# Antibody Fv substitutions against macrophage mannose receptor 1-like

The target was macrophage mannose receptor 1-like from Protacanthopterygii.

Target sequence: MTTTMITVLMLFFQTTLGAPQTDGPFNLFNAESGIRQELARWVSGGRLYDTNNRKCAGVSGKTEGSTLVYSDCDEKSDLQQWQCSNNTLLTLKGQTLYLHINDNNDLVLSRDTGPRSRWIISGTTDGPCSRTHRGYI

Starting Fv, numbered sequentially along each chain: VH: EVHLLESGGNLVQPGGSLRLSCAASGFTFSSSAMSWVRQAPGKGLEWVSGVGHKPTFKDYADAVKGRFTITRDNSKNTLYLQMNSLRAEDTAIYYCAKDLYPYTPSAIDSWGQGTLVTVSS VL: DIQMTQSPSSLSASVGDRVTITCQASQDIGSQLAWYQQKPGKAPELRIYDASKLHTGVPSRFSGSGSGTDFTFTISSLQPEDIATYYCQQYLSYTPTFGPGTKVDIK

Predicted starting complex, target first:
Amino acid sequence: MTTTMITVLMLFFQTTLGAPQTDGPFNLFNAESGIRQELARWVSGGRLYDTNNRKCAGVSGKTEGSTLVYSDCDEKSDLQQWQCSNNTLLTLKGQTLYLHINDNNDLVLSRDTGPRSRWIISGTTDGPCSRTHRGYI
Amino acid sequence: EVHLLESGGNLVQPGGSLRLSCAASGFTFSSSAMSWVRQAPGKGLEWVSGVGHKPTFKDYADAVKGRFTITRDNSKNTLYLQMNSLRAEDTAIYYCAKDLYPYTPSAIDSWGQGTLVTVSS
Amino acid sequence: DIQMTQSPSSLSASVGDRVTITCQASQDIGSQLAWYQQKPGKAPELRIYDASKLHTGVPSRFSGSGSGTDFTFTISSLQPEDIATYYCQQYLSYTPTFGPGTKVDIK
């Protein structure tokens, strides 16, 4: 019993915590608005790194309408921690707020899960979360 | 079966204009991204321009930006390339191309036979 | 722009030979790379997409591999109908670019 439980836990632990996969950079595209975010990649702690700026994507606050801002990457900042929802939604961790393109084409947090909150990787039909699910954020 | 048929290639003088058309069938045109790719005689392939599933999502190679305009008419299943201020280096076979993925430029899964544009004095 | 290079520029091989062509991108493009075959006087045809996926109807002797900046296209057993120029293409950027091509001939 005890040995079998340890073995099962070790195997389960290995399969769920397998080595992180690093997918190369990707370009985000919102198919409704045409708005683009170039050369992003996932880094530890659910942070989205902009390779052009060498900064992490975060938000000005945790409320609807808070703006996307790029700041020095900080693994302790809960304003830079994203969680995947439904493959194409970028959710601020612990909130029901998603990265969204509003009618003025500004990048903001919104409760809206419609087309202006749905992101894809350019040159594919995949969402940005397809890269994080295999890499363990 | 995907079918792409280009037309409008001609001999034109430098500084002139030309409009290419591509009639498309065998797929849902309005849900597809489309591209123009050219090939100068004896040379390699050069991507020229693309348009996403929405007619306003357009991209251009630097060499043609400001001179060429890509458009699509989804009601006629037709892709267009308006070429202005033509130069000798624009001489090429122009291929109509269907992109594999619908939103942005991608791999090209279907090609037309091409139409020849010659820019010469 | 992302520059693509190919090696060799041309090659000759015998029927049944294994043929390998390489393609290099000027920056990391992940797996967003395609390979095309263009026979003389014809339009190009897609062979490989997403670096390693075989396009529908393409013979299994064709394959692709690589990610990042270095990519390989292989014909496991060259056939007479494989005489063509082969091009790689990146589509990471919104302005895709092609390699200069590799001409493959039969000895």

Nothing here was measured: all structures and binding effects were predicted by computation.

## Heavy-chain loops and light-chain CDR-L1

The first mutant carried heavy-chain F57→V in CDR-H2, where the phenylalanine had rested against target F29, A31, S33 and G34. It was predicted to bind far worse than the starting design, and no reliable pose emerged. Valine was probably too small to cover the surface that the ring had spanned.

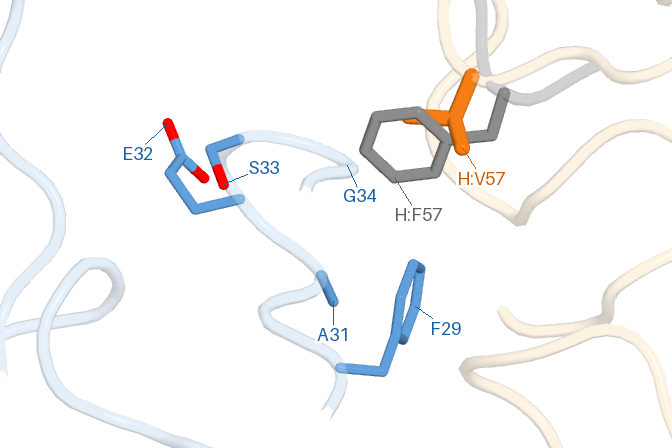
Heavy-chain F57→V, with the old side chain gray, the new one orange, and target F29 and A31 to G34 blue. Here and below, any dashes link polar atoms that lie close in one sampled model; the text counts only contacts that most of the models share.

Heavy-chain P102→S in CDR-H3 was paired with light-chain D28→N in CDR-L1. The proline had touched target T125, and the aspartate target P25. The pair was expected to reduce affinity sharply. The complex could not be modelled with confidence; losing proline may have loosened CDR-H3, but neither substitution was tested alone.

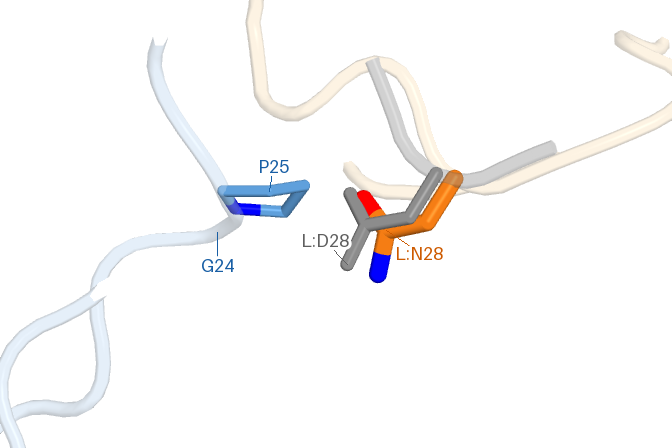
Light-chain D28→N near target G24 and P25, overlaid on the earlier pose.

Heavy-chain D59→T and P102→N replaced, respectively, a salt bridge partner of target R36 and the proline beside target T125. Predicted binding was again much worse, with no dependable pose. Loss of either the charge pair or the loop's stiffness could have been responsible.

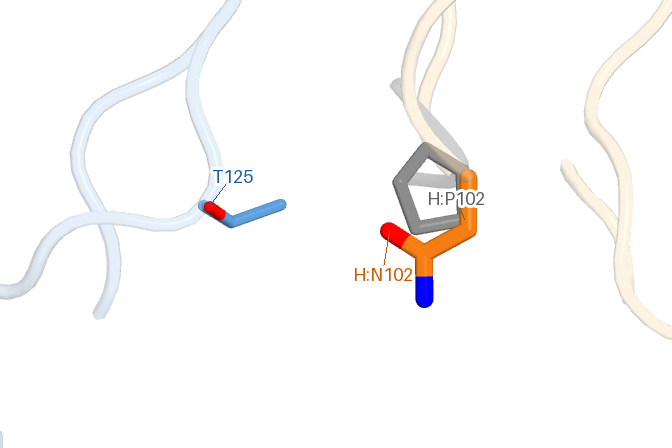
Heavy-chain P102→N beside target T125, overlaid on the earlier pose.

Light-chain D28→F and G30→S came together. The aspartate had lain against target P25, while the glycine had made no consistent contact. This mutant was predicted to bind better and became the best design so far, so both substitutions were carried forward. The new ring covered target Q21, G24 and P25, and the serine only grazed target Q21 and R131. Light-chain Q32 gained contact with target T124, while heavy-chain P102 lost target T125. Broader packing by the ring was a plausible cause, although the serine's share could not be separated.

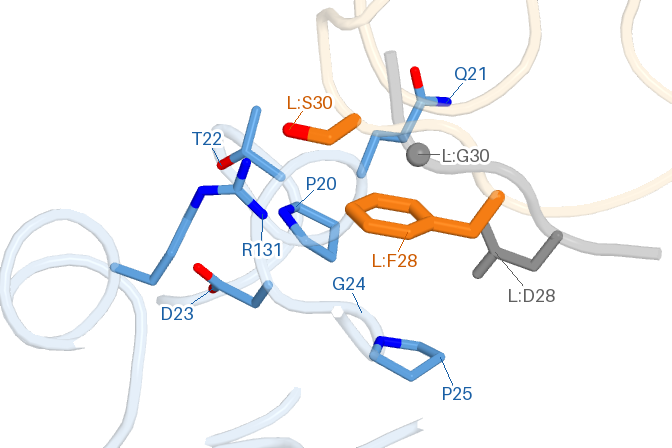
Light-chain D28→F and G30→S with target P20 to P25 and R131.

## CDR-L3, CDR-H2 and neighbouring loops

The next mutant combined heavy-chain H53→Y with light-chain Y94→R. The histidine had only brushed target A31, whereas the CDR-L3 tyrosine had sat among target N27, F29, R36, E38 and S122. A large loss of affinity was predicted relative to the best design so far. No trustworthy pose was found. Arginine may have been repelled by target R36, but the heavy-chain substitution could also have contributed.

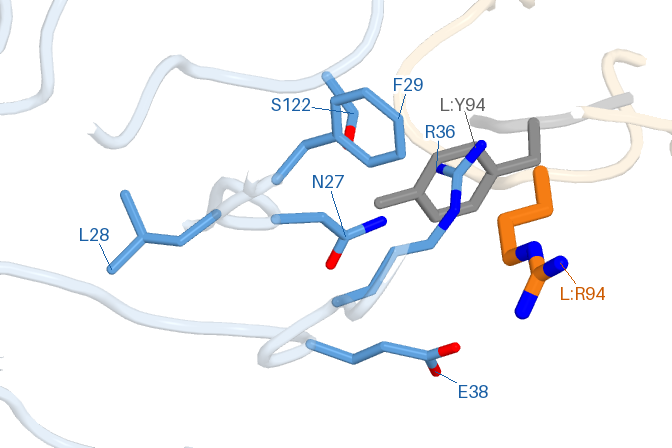
Light-chain Y94→R among target N27, F29, R36, E38 and S122.

Light-chain Q32→H changed a CDR-L1 glutamine that had touched target T124 and formed hydrogen bonds with target R131 and the backbone of target S122. The mutant was predicted to bind far worse and could not be placed reliably. A rigid imidazole probably could not reproduce the hydrogen bonds of the flexible amide side chain.

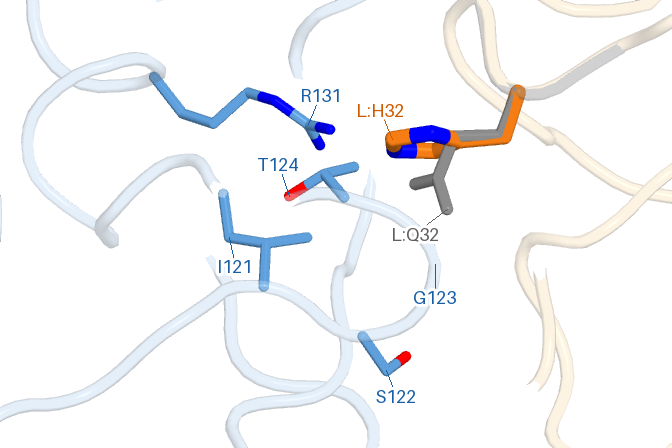
Light-chain Q32→H near target S122, T124 and R131, overlaid on the earlier pose.

Heavy-chain F57→R put a positive charge where the ring had met target F29, A31, S33 and G34. This was expected to reduce affinity greatly, and it left the pose uncertain. Together with the valine result, it suggested that this uncharged patch favored a broad aromatic face.

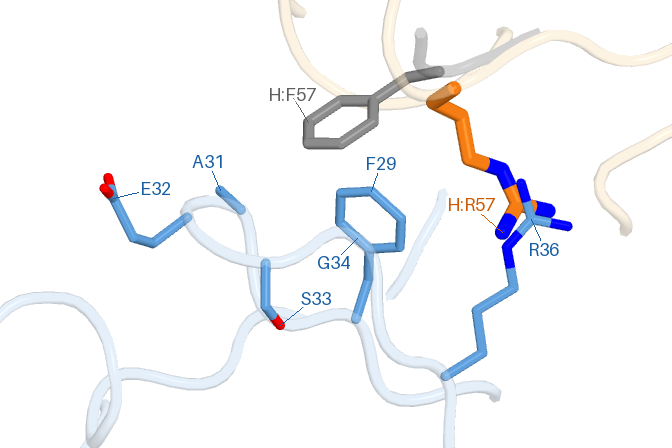
Heavy-chain F57→R near target F29, A31, S33, G34 and R36, overlaid on the earlier pose.

Heavy-chain K54→E was combined with heavy-chain T104→Q. The lysine had formed a salt bridge with target E32 and a hydrogen bond to its backbone. The threonine had contacted target F29 and S122 and bonded to the backbone of target G123. The mutant was predicted to bind much worse. It adopted a different pose, in which the glutamate paired with target R47 but lay against the like-charged target E75, and the glutamine hydrogen-bonded to target Y49 and R54. Repulsion from target E32, crowding by the longer glutamine, or both may have disfavored the original site.

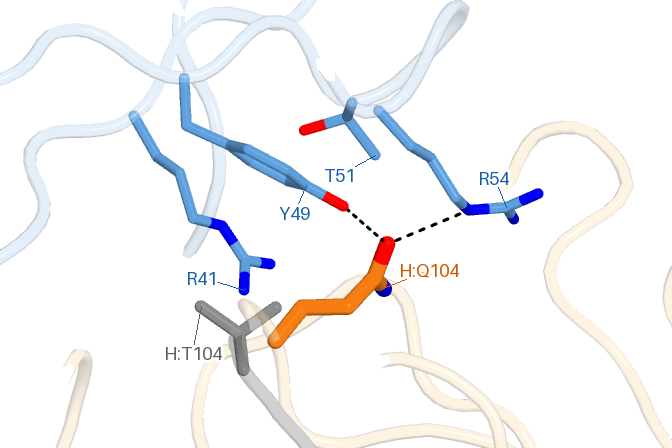
Heavy-chain T104→Q near target R41, Y49, T51 and R54, with the earlier binder overlaid on the mutant's pose.

Light-chain Y94→F removed the hydroxyl from the ring lying among target N27, F29, R36, E38 and S122. The substitution was expected to enhance affinity and was kept. Phenylalanine touched the same residues, so the contacts did not explain the gain. Possibly it avoided the cost of partly burying a polar group.

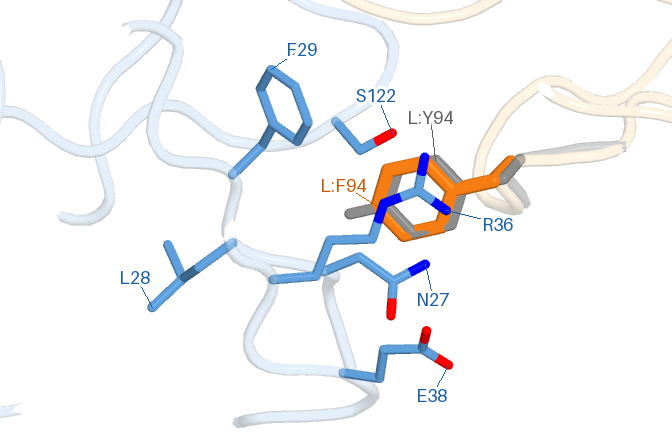
Light-chain Y94→F with target N27, L28, F29, R36, E38 and S122.

Heavy-chain F57→W enlarged the ring that had covered target F29, A31, S33 and G34. Predicted to bind better, this mutant became the best design so far. Tryptophan itself contacted only target F29, while heavy-chain T56 now met target A31 and S33 and hydrogen-bonded to the A31 backbone. Heavy-chain H53 lost target A31, heavy-chain Y103 lost target F29, and heavy-chain K54 lost its bond to the backbone of target E32. The gain may have come from aromatic packing together with a resettling of CDR-H2.

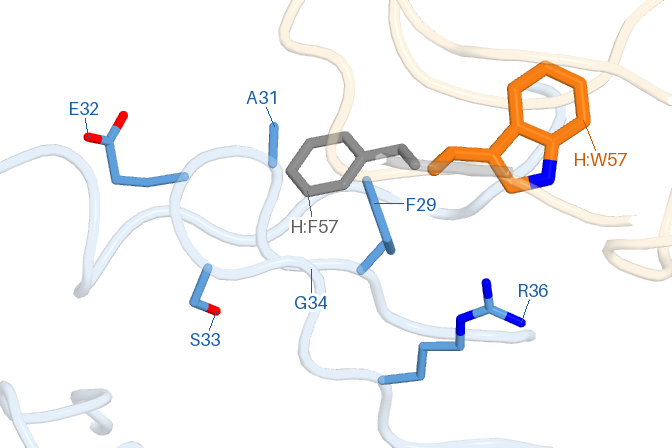
Heavy-chain F57→W with target F29, A31 to G34 and R36.

## Around target F29 and P25

Heavy-chain Y103→D replaced a CDR-H3 ring that had leaned on target A31 and I120. Predicted affinity fell steeply, and no convincing pose remained. These nonpolar neighbours probably offered a carboxylate nothing in return for the water it would have to shed.

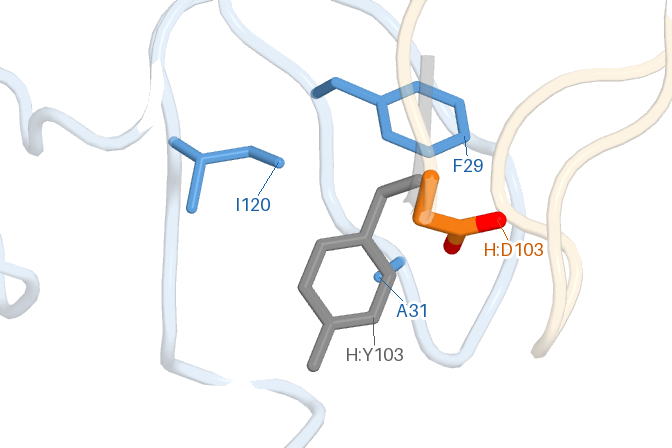
Heavy-chain Y103→D near target F29, A31 and I120, overlaid on the earlier pose.

Light-chain F94→E exchanged the ring among target N27, F29, R36, E38 and S122 for an acid. The mutant was predicted to bind far worse, and its contacts could not be assigned. Although target R36 offered an opposite charge, lost ring packing and the nearby target E38 probably outweighed it.

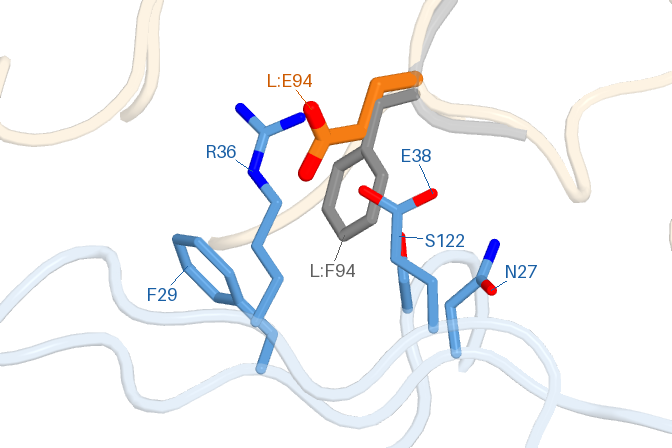
Light-chain F94→E among target N27, F29, R36, E38 and S122, overlaid on the earlier pose.

Heavy-chain D59→G came with light-chain F28→D. The heavy-chain aspartate had paired with target R36, and the light-chain ring by then lay along target T22, D23, G24 and P25. The combination was expected to reduce affinity substantially. Glycine made no lasting contact, and the restored light-chain aspartate touched target P25 and formed a salt bridge with target R41. CDR-H3 regained contacts with target F29, S122 and T125, but heavy-chain T56 lost its packing against target A31, S33 and G34. The new interactions apparently did not make up for those lost, though the cost could not be assigned to one substitution.

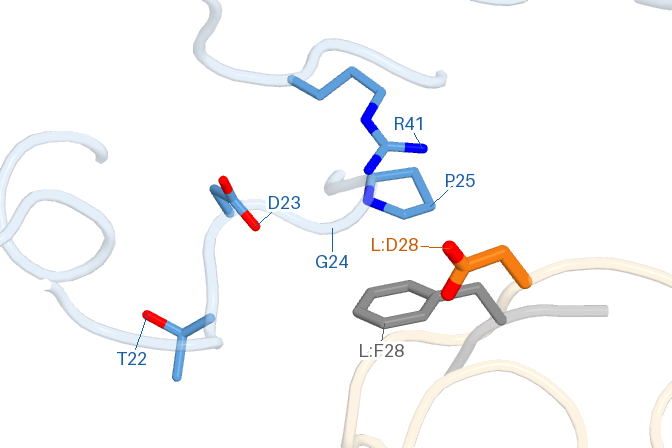
Light-chain F28→D with target T22 to P25 and R41.

Light-chain F28→Y added a hydroxyl to the ring lying along target T22 to P25. Predicted binding was about the same, and phenylalanine stayed. Tyrosine contacted target T22, G24 and P25 and hydrogen-bonded to the backbone of target Q21 and T22. Those bonds may simply have replaced similar ones to water.

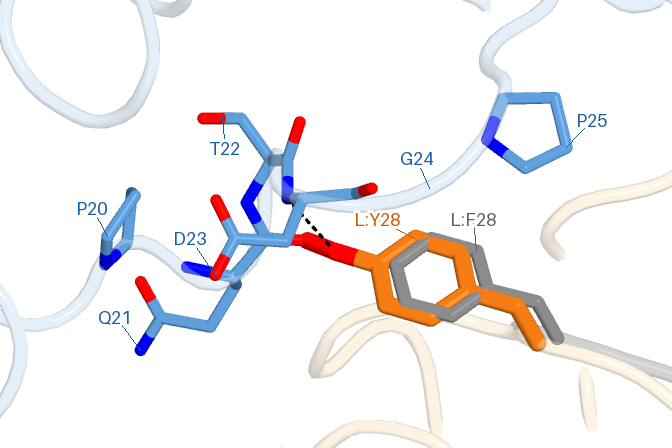
Light-chain F28→Y along target P20 to P25.

Heavy-chain Y103→F was paired with light-chain F94→R. The tyrosine had touched target A31 and I120, and the light-chain ring target N27, F29, R36, E38 and S122. Much worse binding was predicted, without a reliable pose. Arginine was the likelier cause, being the more drastic change and shared with an earlier mutant that fared as badly, but it was never tested alone.

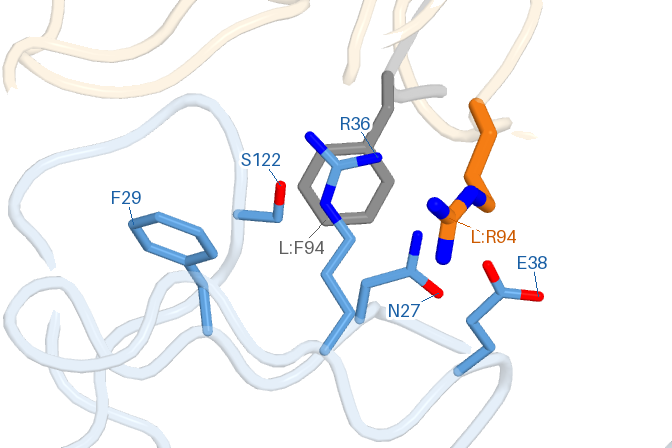
Light-chain F94→R among target N27, F29, R36, E38 and S122.

Heavy-chain T56→D altered the CDR-H2 threonine that had nestled against target A31, S33 and G34 and bonded to the A31 backbone. It was expected to reduce affinity severely, and the pose was unresolved. Aspartate lacks threonine's methyl group and hydroxyl donor, and its charge may have been repelled by target E32.

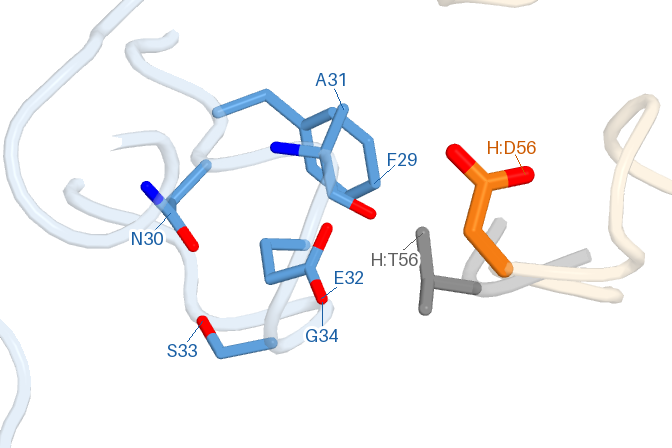
Heavy-chain T56→D beside target F29 to G34, overlaid on the earlier pose.

Heavy-chain Y103→V put a small branched side chain where the ring had met target A31 and I120. Predicted affinity was essentially unchanged, and tyrosine was retained. Valine reached both residues as well as target F29. Set beside the aspartate result, this suggested that nonpolar contact mattered here more than an aromatic ring.

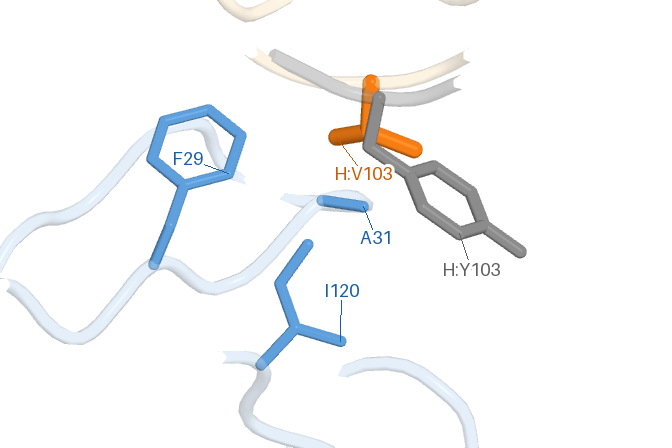
Heavy-chain Y103→V with target F29, A31 and I120.

## The whole interface

The best design overall carried heavy-chain F57→W and light-chain D28→F, G30→S and Y94→F. It was predicted to bind far better than the starting design, and its interface was modelled with confidence.

Final sequence: VH: EVHLLESGGNLVQPGGSLRLSCAASGFTFSSSAMSWVRQAPGKGLEWVSGVGHKPTWKDYADAVKGRFTITRDNSKNTLYLQMNSLRAEDTAIYYCAKDLYPYTPSAIDSWGQGTLVTVSS VL: DIQMTQSPSSLSASVGDRVTITCQASQFISSQLAWYQQKPGKAPELRIYDASKLHTGVPSRFSGSGSGTDFTFTISSLQPEDIATYYCQQYLSFTPTFGPGTKVDIK

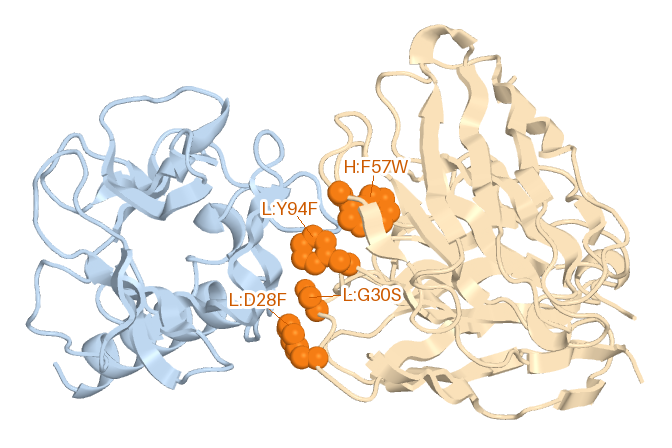
The final complex, with the target pale blue, the binder pale orange, and side chains that differ from the start as orange spheres.

The predictions favored nonpolar packing around target F29, with a large aromatic at heavy-chain position 57, preferably tryptophan, and phenylalanine at light-chain position 94. Heavy-chain position 103 accepted either tyrosine or valine against target A31 and I120. Along target T22 to P25, phenylalanine and tyrosine served about equally at light-chain position 28, although the ring's benefit was never isolated.

Around these residues, the predictions favored keeping heavy-chain T56 against the backbone of target A31, and light-chain Q32 between target S122 and R131. The best design also retained heavy-chain T104 at the backbone of target G123, and salt bridges from heavy-chain K54 and D59 to target E32 and R36, respectively. These positions, like heavy-chain P102, were changed only in double mutants, so their individual importance remained uncertain.

The predictions argued against valine or arginine at heavy-chain position 57, aspartate at heavy-chain positions 56 and 103, histidine at light-chain position 32, and glutamate, and probably arginine, at light-chain position 94. Every mutant that traded an interface ring for a charged side chain was predicted to bind far worse.